# Interface swaps in an antibody Fv against a Leptospira O-methyltransferase domain protein

The target was an O-methyltransferase domain protein from Leptospira, possibly a single domain of it: MFFLDADKESYPNYYPLILKLLKPGGLLIADNVLWGGSVSDPSHQEPSTIGIRKFNELVYNDPLVDVSLVPIADGVSLVRKR

The starting antibody Fv, numbered sequentially along each chain, was: VH: DVKLVESGGGLVKPGGSLKLSCAASGFTSNDGYMSWVRQTPEKRLEWVAIIKWDGSRKYYSDSVKGRFTISRDNAKNTLYLQMSSLKSEDTAMYYCTRWMTDDETGRKENYWGQGTSVTVSS VL: DIQMTQSPASLSASVGETVTITCRASGNIYEKLAWYQQKQGKSPQLLVYNADILYDGVPSRFSGSGSGTQYSLKINSLQPEDFGSYYCQHLNLRSSTFGGGTKLEIK

Backbone model:
């Protein structure tokens, strides 16, 4: 299990590295993936918001993982390496 | 043994329709994605469409969006590609393909069928 | 959409040589890349996924590498069965593009 709660700008760069560390069936827990609603508003262009958007895009479009978004606080993604 | 077998290809005139099938066997589907990939006469590989096995997510390449529909029948373990408004540039060998994870070993598996040929010509 | 530029388009080599095929992505693909081999008259078969993970059953003389926008497939000590075509693919559910292919021929 890997818990991601770091600088949001770098989430996309951490993703491929975390996948190499996870065993098959391993779980990544990523915190703050909704970022106070800013990720859905294209007028927000802060580096942290851009980082979270890219991370969400990577995970959601990865054919080799299962993803669930849990809508608590600023959002938590549960990512299972397949 | 996992096996994917495409069928339904043939010769069709521009503007025509054709429905491709991909019969899958050797696995119990629970999750994942299946897709259609085509290979042109020039040997280029082009992604066509993808569907989550539970039907909840479907995506199409821009070249086929609005003309092709991907679907599945879980009772028959079969993937479909309904093609309409066919153009000469749709001429290709059509493959179905799938990523899987072996539940016991956790290893990734990737499967391709043998292909079915589609020719769109006057 | 991410475009994949594969080079060279064709390559001649002898058994026992080492060759490298490259793929450049038009943007960062975060190592979400696969390599396939296609022999004449057959469907493509997976060699490498997630840039550097060797598919089970593929000989260890094959290896993948790269990050960001630049990726490579290396084949050490070519064998007769390695001649054929090779393709890279961006692994993405919405925009899964392939490179143009590399035909590897015996010299």
């Amino acid at each position: 299990m890997f818990f991601l709660d770091a600088d949001k700008e770098s989430y996309p760069n951490y993703y491929p590295l975390i996948l190499k560390l996870l065993k098959p069936g391993g779980l990544l827990i990523a915190d703050n993936v909704l970022w106070g609603g800013s990720v859905s508003d294209p007028s927000h262009q802060e580096p942290s918001t851009i980082g979270i958007r890219k991370f969400n895009e990577l995970v959601y479009n990865d054919p080799l993982v299962d993803v669930s978004l849990v809508p608590i606080a600023d959002g938590v993604s549960l990512v299972r390496k397949r | 043994d996992v096996k994917l077998v495409e069928s339904g290809g043939g010769l069709v005139k521009p503007g025509g329709s054709l429905k491709l099938s991909c019969a899958a066997s050797g696995f119990t589907s629970n999750d994942g994605y299946m897709s259609w990939v085509r290979q042109t006469p020039e040997k280029r590989l082009e992604w066509v469409a993808i569907i989550k096995w539970d039907g909840s997510r479907k995506y199409y390449s821009d070249s086929v969006k609005g003309r092709f529909t991907i679907s599945r029948d879980n009772a028959k373990n079969t993937l479909y590609l309904q093609m309409s408004s066919l153009k000469s540039e749709d001429t290709a060998m059509y493959y179905c393909t799938r990523w899987m994870t072996d539940d016991e070993t956790g290893r990734k598996e990737n499967y391709w069928g043998q292909g079915t040929s589609v020719t769109v010509s006057s | 959409d991410i475009q994949m530029t594969q080079s060279p388009a064709s390559l001649s080599a002898s058994v026992g040589e080492t060759v490298t095929i490259t793929c450049r992505a038009s943007g960062n693909i975060y190592e979400k890349l696969a390599w396939y081999q296609q022999k004449q008259g057959k469907s493509p078969q997976l060699l490498v996924y997630n840039a550097d993970i060797l598919y089970d059953g593929v000989p260890s003389r094959f290896s993948g590498s790269g990050s960001g926008t630049q990726y490579s497939l290396k084949i050490n000590s070519l064998q007769p069965e390695d001649f054929g075509s090779y393709y890279c693919q961006h692994l993405n559910l919405r925009s899964s593009t392939f490179g143009g292919g590399t035909k590897l021929e015996i010299k």

All structures and binding outcomes were predicted from modeled complexes rather than measured.

## The CDR2 loops and their neighbors

Round 1 combined heavy-chain G55E with light-chain Y49R and D52Y, and ranked lower than the starting design, which remained the parent (the best design so far). Light-chain Tyr49 had rested against target Leu64 and light-chain Asp52 had formed a salt bridge with target Lys20, while heavy-chain Gly55 had no stable partner. The variant could not be placed reliably, so its new contacts were unknown.

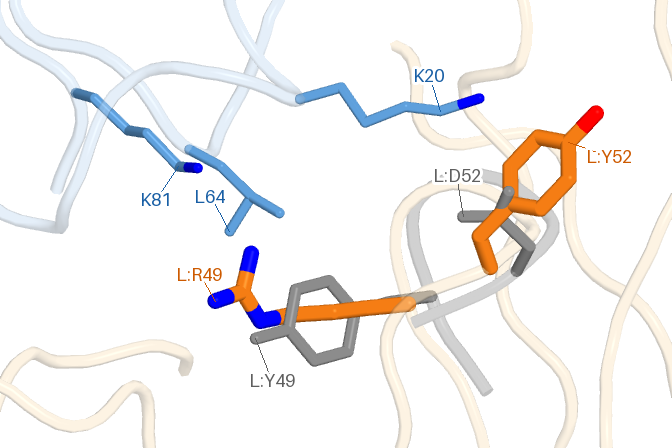
Light-chain D52Y and Y49R near target Lys20, Leu64 and Lys81, with old side chains in gray, new ones in orange and target residues in blue. Dashes in these pictures mark polar contacts in a single prediction; the text goes by what most predictions agree on, which may be fewer bonds.

In round 2, light-chain D52G and R94G decreased predicted affinity and were discarded. Gly52 lost the salt bridge to target Lys20, and Gly94 only grazed target Asn61, where arginine had packed and hydrogen-bonded. Glycine has no side chain to replace such contacts, so either swap could have been responsible.

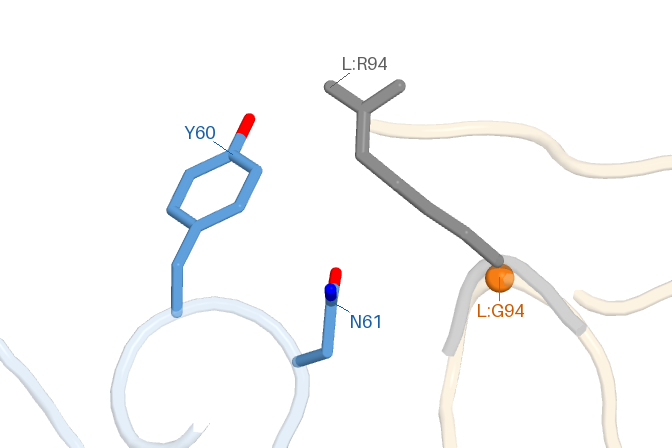
Light-chain R94G beside target Tyr60 and Asn61.

Heavy-chain R57F and G106F left the ranking essentially unchanged in round 3, and the parent was retained. Phe57 gave up arginine's packing and hydrogen bond with target Tyr60, whose backbone bonded to light-chain Arg94 instead. Phe106 settled against target Pro24, so gains and losses may have canceled.

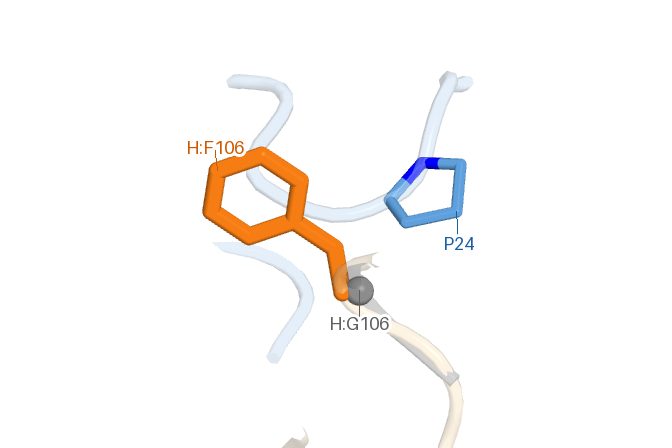
Heavy-chain G106F beside target Pro24.

Round 4, heavy-chain G32Q with light-chain N50V, came out behind in the prediction. Heavy-chain Gln32 and Asp31 gained hydrogen bonds to target Arg82, and light-chain Val50 met target Lys20. However, light-chain Glu31 and Leu91 lost their packing against target Pro16 and Pro63, respectively, which perhaps outweighed the additions.

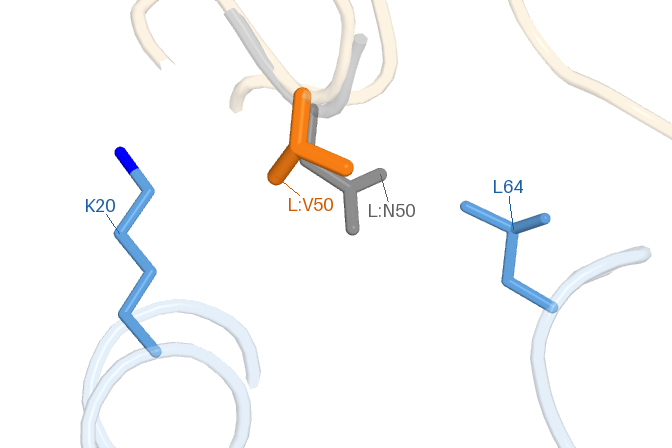
Light-chain N50V with target Lys20 and Leu64.

Light-chain Y30S, D52R and L93Q ranked far lower in round 5. In the parent, Tyr30 lay against target Pro12, Lys54 and Leu58, and Leu93 against target Asn61, Asp62 and Pro63. No dependable complex emerged, but plausible costs included the missing aromatic ring, a positive charge near target Lys20, and a polar replacement for leucine.

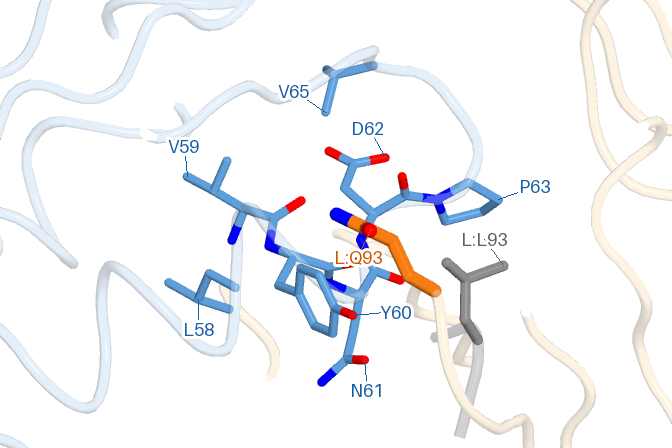
Light-chain L93Q, superimposed on the parent's pose, with target residues including Asn61, Asp62 and Pro63.

## CDR-H3 and the target's C-terminus

Round 6 introduced heavy-chain G55E, M100T and K108L, and this variant outperformed the parent in silico and replaced it. Lys108 had hydrogen-bonded to the backbone of target Leu64 and Arg82, but also held a positive charge near that arginine. Leu108 packed against both residues without the repulsion. Elsewhere in the heavy chain, Asp31 formed a salt bridge with target Arg82 and no longer lay near the like-charged target Asp66, Tyr33 reached target Pro63, and Thr101 lost its packing against target Arg82. Since Glu55 and Thr100 made little or no contact, charge relief was a reasonable explanation, although K108L was never tested alone.

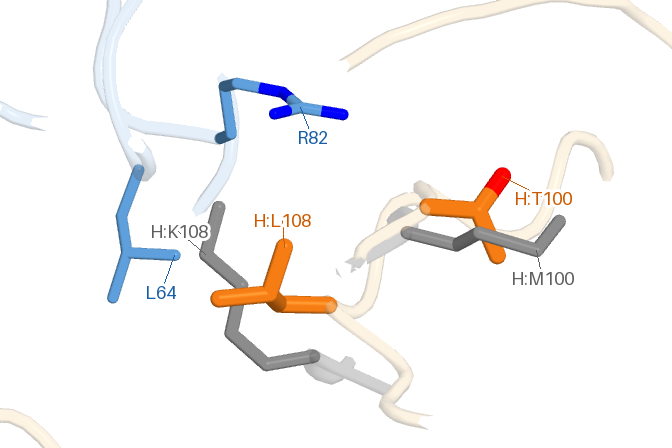
Heavy-chain K108L and M100T with target Leu64 and Arg82.

In round 7, heavy-chain T100M and L108F with light-chain D52Y ranked below the new parent. Phe108 kept leucine's partners and Met100 stayed marginal. The clearest change was that Tyr52 packed against target Lys20 in place of a salt bridge, though the bulk of Phe108 might also have mattered.

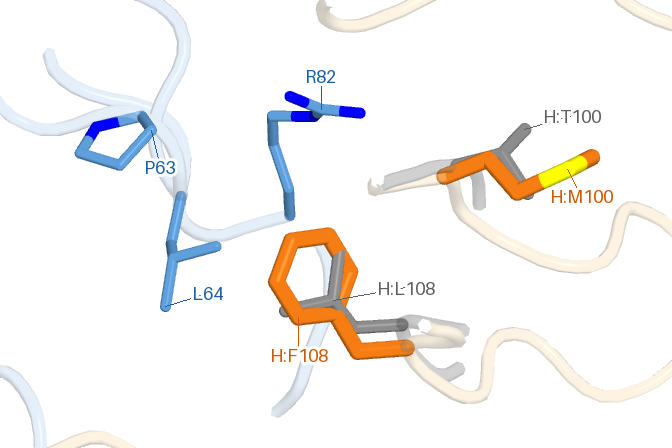
Heavy-chain L108F and T100M near target Pro63, Leu64 and Arg82.

Round 8, heavy-chain W53Y and R107E with light-chain N92D, finished about level in the prediction and was not adopted. Neither heavy-chain position engaged the target consistently, and light-chain residue 92 merely brushed target Asn61 and Pro63 before and after. Such peripheral sites appeared tolerant even of altered charge.

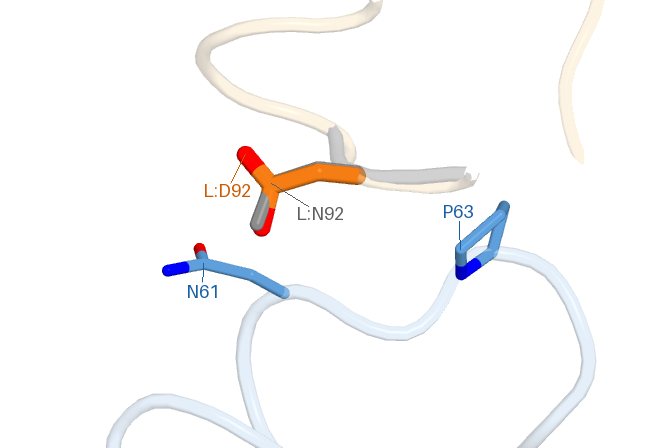
Light-chain N92D beside target Asn61 and Pro63.

## CDR-L1 and CDR-L3

With heavy-chain L108F and light-chain Y30I and L91V, round 9 sharply decreased predicted affinity. Light-chain Tyr30 had spanned target helix residues Pro12, Pro16, Lys54 and Leu58, and light-chain Leu91 had contacted target Pro63. The smaller, beta-branched replacements may have covered these surfaces poorly, but the variant's position was too uncertain to confirm this or to exclude an effect of Phe108.

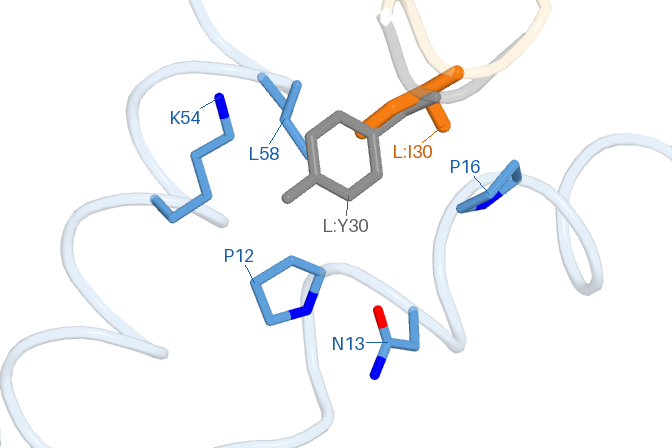
Light-chain Y30I among target Pro12, Asn13, Pro16, Lys54 and Leu58.

Light-chain K32H, N92Q and L93Y came out far behind in the prediction for round 10, yielding no trustworthy binding geometry. Lys32 had formed a salt bridge with target Asp62, which a mostly neutral histidine would be unlikely to preserve. Tyrosine may also have crowded the target loop where Leu93 had fitted.

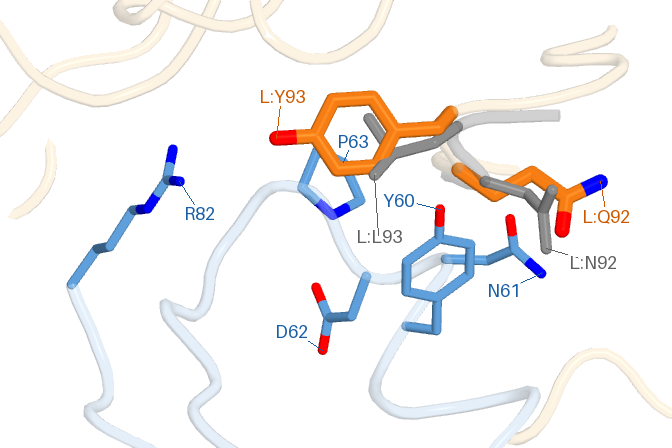
Light-chain L93Y and N92Q along target Tyr60 to Pro63, with target Arg82.

Round 11 paired heavy-chain G32S with light-chain I53L and L93F, and underperformed in silico. Phe93 preserved leucine's packing and its backbone hydrogen bond with target Asn61, and the other swapped residues stayed peripheral. Heavy-chain Asp31 again approached target Asp66, yet contacts with target Arg82 were gained, leaving the loss without a clear explanation.

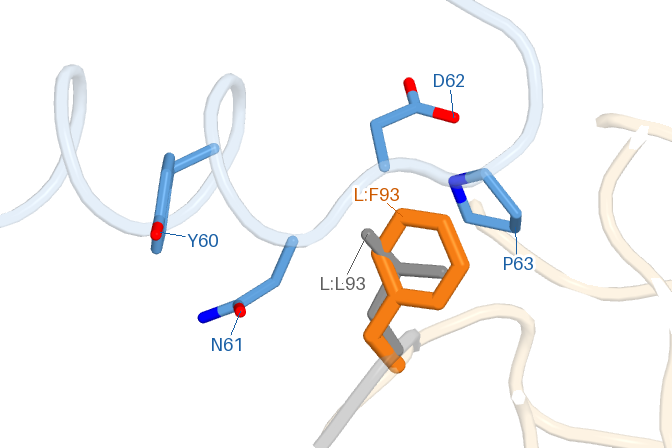
Light-chain L93F beside target Tyr60, Asn61, Asp62 and Pro63.

The round 12 swaps, heavy-chain T100H and light-chain R94K, were expected to enhance affinity and were carried forward. His100 only skimmed target Arg82, as threonine had, and Lys94 packed against target Asn61 much as the parent's arginine did. A new backbone hydrogen bond between heavy-chain Trp99 and target Arg82 suggested an indirect benefit.

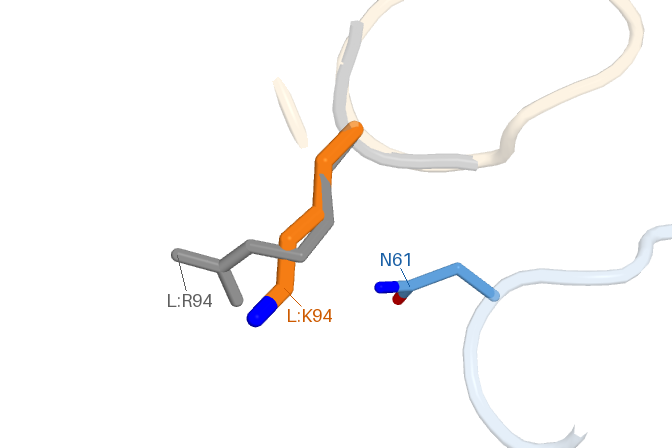
Light-chain R94K beside target Asn61.

## The light chain around target Lys20 and Leu64

In round 13, light-chain Y49R, D52Y and I53T increased predicted affinity, giving the next parent. Framework residue Tyr49 had by then become marginal, whereas Arg49 packed against target Leu64. Tyr52 traded the salt bridge with target Lys20 for packing, which lysine's long hydrocarbon stem permits, and residue 53 remained without a stable partner. Y49R and D52Y had both appeared in round 1, and D52Y in round 7, so their value apparently depended on the surrounding sequence.

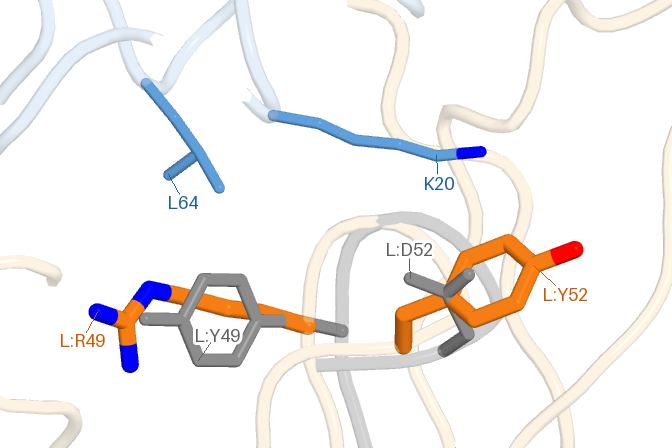
Light-chain D52Y and Y49R with target Lys20 and Leu64.

Round 14 tested light-chain E31K and R49H, which were expected to reduce affinity. Both positions kept their packing, but Lys31 forfeited the remaining salt bridge to target Lys20, and heavy-chain Tyr33 lost contact with target Pro63. A new hydrogen bond from light-chain Tyr52 to the backbone of target Lys20 seemingly did not compensate.

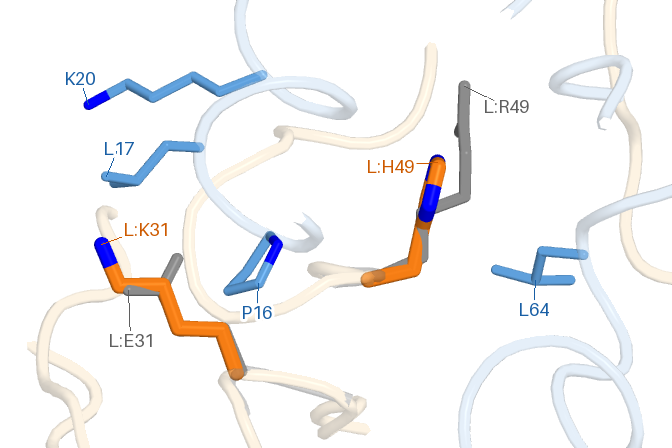
Light-chain E31K and R49H near target Pro16, Leu17, Lys20 and Leu64.

Light-chain Y30Q, E31L and L93H ranked far below the parent in round 15. These swaps removed the ring lying against the target helices, the negative charge paired with target Lys20, and the leucine beside target Pro63. Any of them could have contributed, and no reliable arrangement of the complex was found.

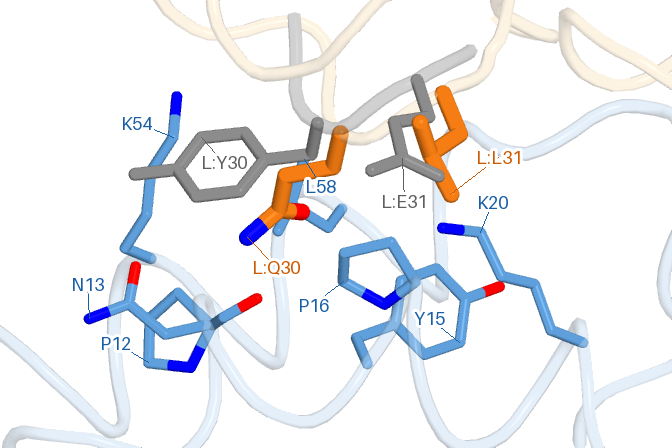
Light-chain Y30Q and E31L, superimposed on the parent's pose, with target residues including Pro12, Pro16, Lys20, Lys54 and Leu58.

## The interface as a whole

The best design came from round 13 and ranked far higher than the start, with a confidently predicted interface. Relative to the start, it carried heavy-chain G55E, M100H and K108L and light-chain Y49R, D52Y, I53T and R94K.

Its sequence was: VH: DVKLVESGGGLVKPGGSLKLSCAASGFTSNDGYMSWVRQTPEKRLEWVAIIKWDESRKYYSDSVKGRFTISRDNAKNTLYLQMSSLKSEDTAMYYCTRWHTDDETGRLENYWGQGTSVTVSS VL: DIQMTQSPASLSASVGETVTITCRASGNIYEKLAWYQQKQGKSPQLLVRNAYTLYDGVPSRFSGSGSGTQYSLKINSLQPEDFGSYYCQHLNLKSSTFGGGTKLEIK

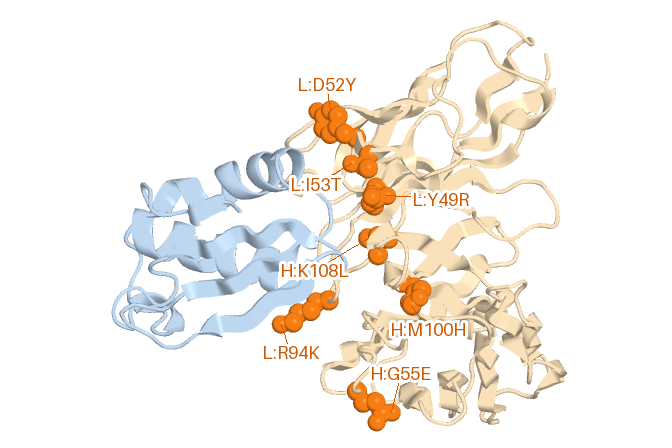
The final complex, with the target in pale blue, the binder in pale orange and side chains differing from the start as orange spheres.

Because swaps always came in groups, the preference at each position remained an inference. On the target helices, the predictions favored a broad aromatic side chain, light-chain Tyr30, and an acidic partner for target Lys20, light-chain Glu31. Light-chain position 52 could offer that lysine either aspartate or, in a suitable background, tyrosine.

Along the target loop, they favored positive light-chain Lys32 opposite target Asp62 and aliphatic light-chain Leu91 and Leu93 around target Pro63, joined by heavy-chain Tyr33. Long basic side chains, heavy-chain Arg57 and light-chain Lys94, met the adjoining target Tyr60 and Asn61. Target Leu64 was covered by heavy-chain Trp99 and Leu108 and light-chain Arg49, while target Arg82 appeared best served by nonpolar packing and acidic heavy-chain Asp31.

The predictions disfavored combinations that placed positive charge against target Lys20 or Arg82, or that cut contacting side chains back to glycine. Above all, they favored keeping light-chain Tyr30 and Leu93, since every large loss involved replacing at least one of them.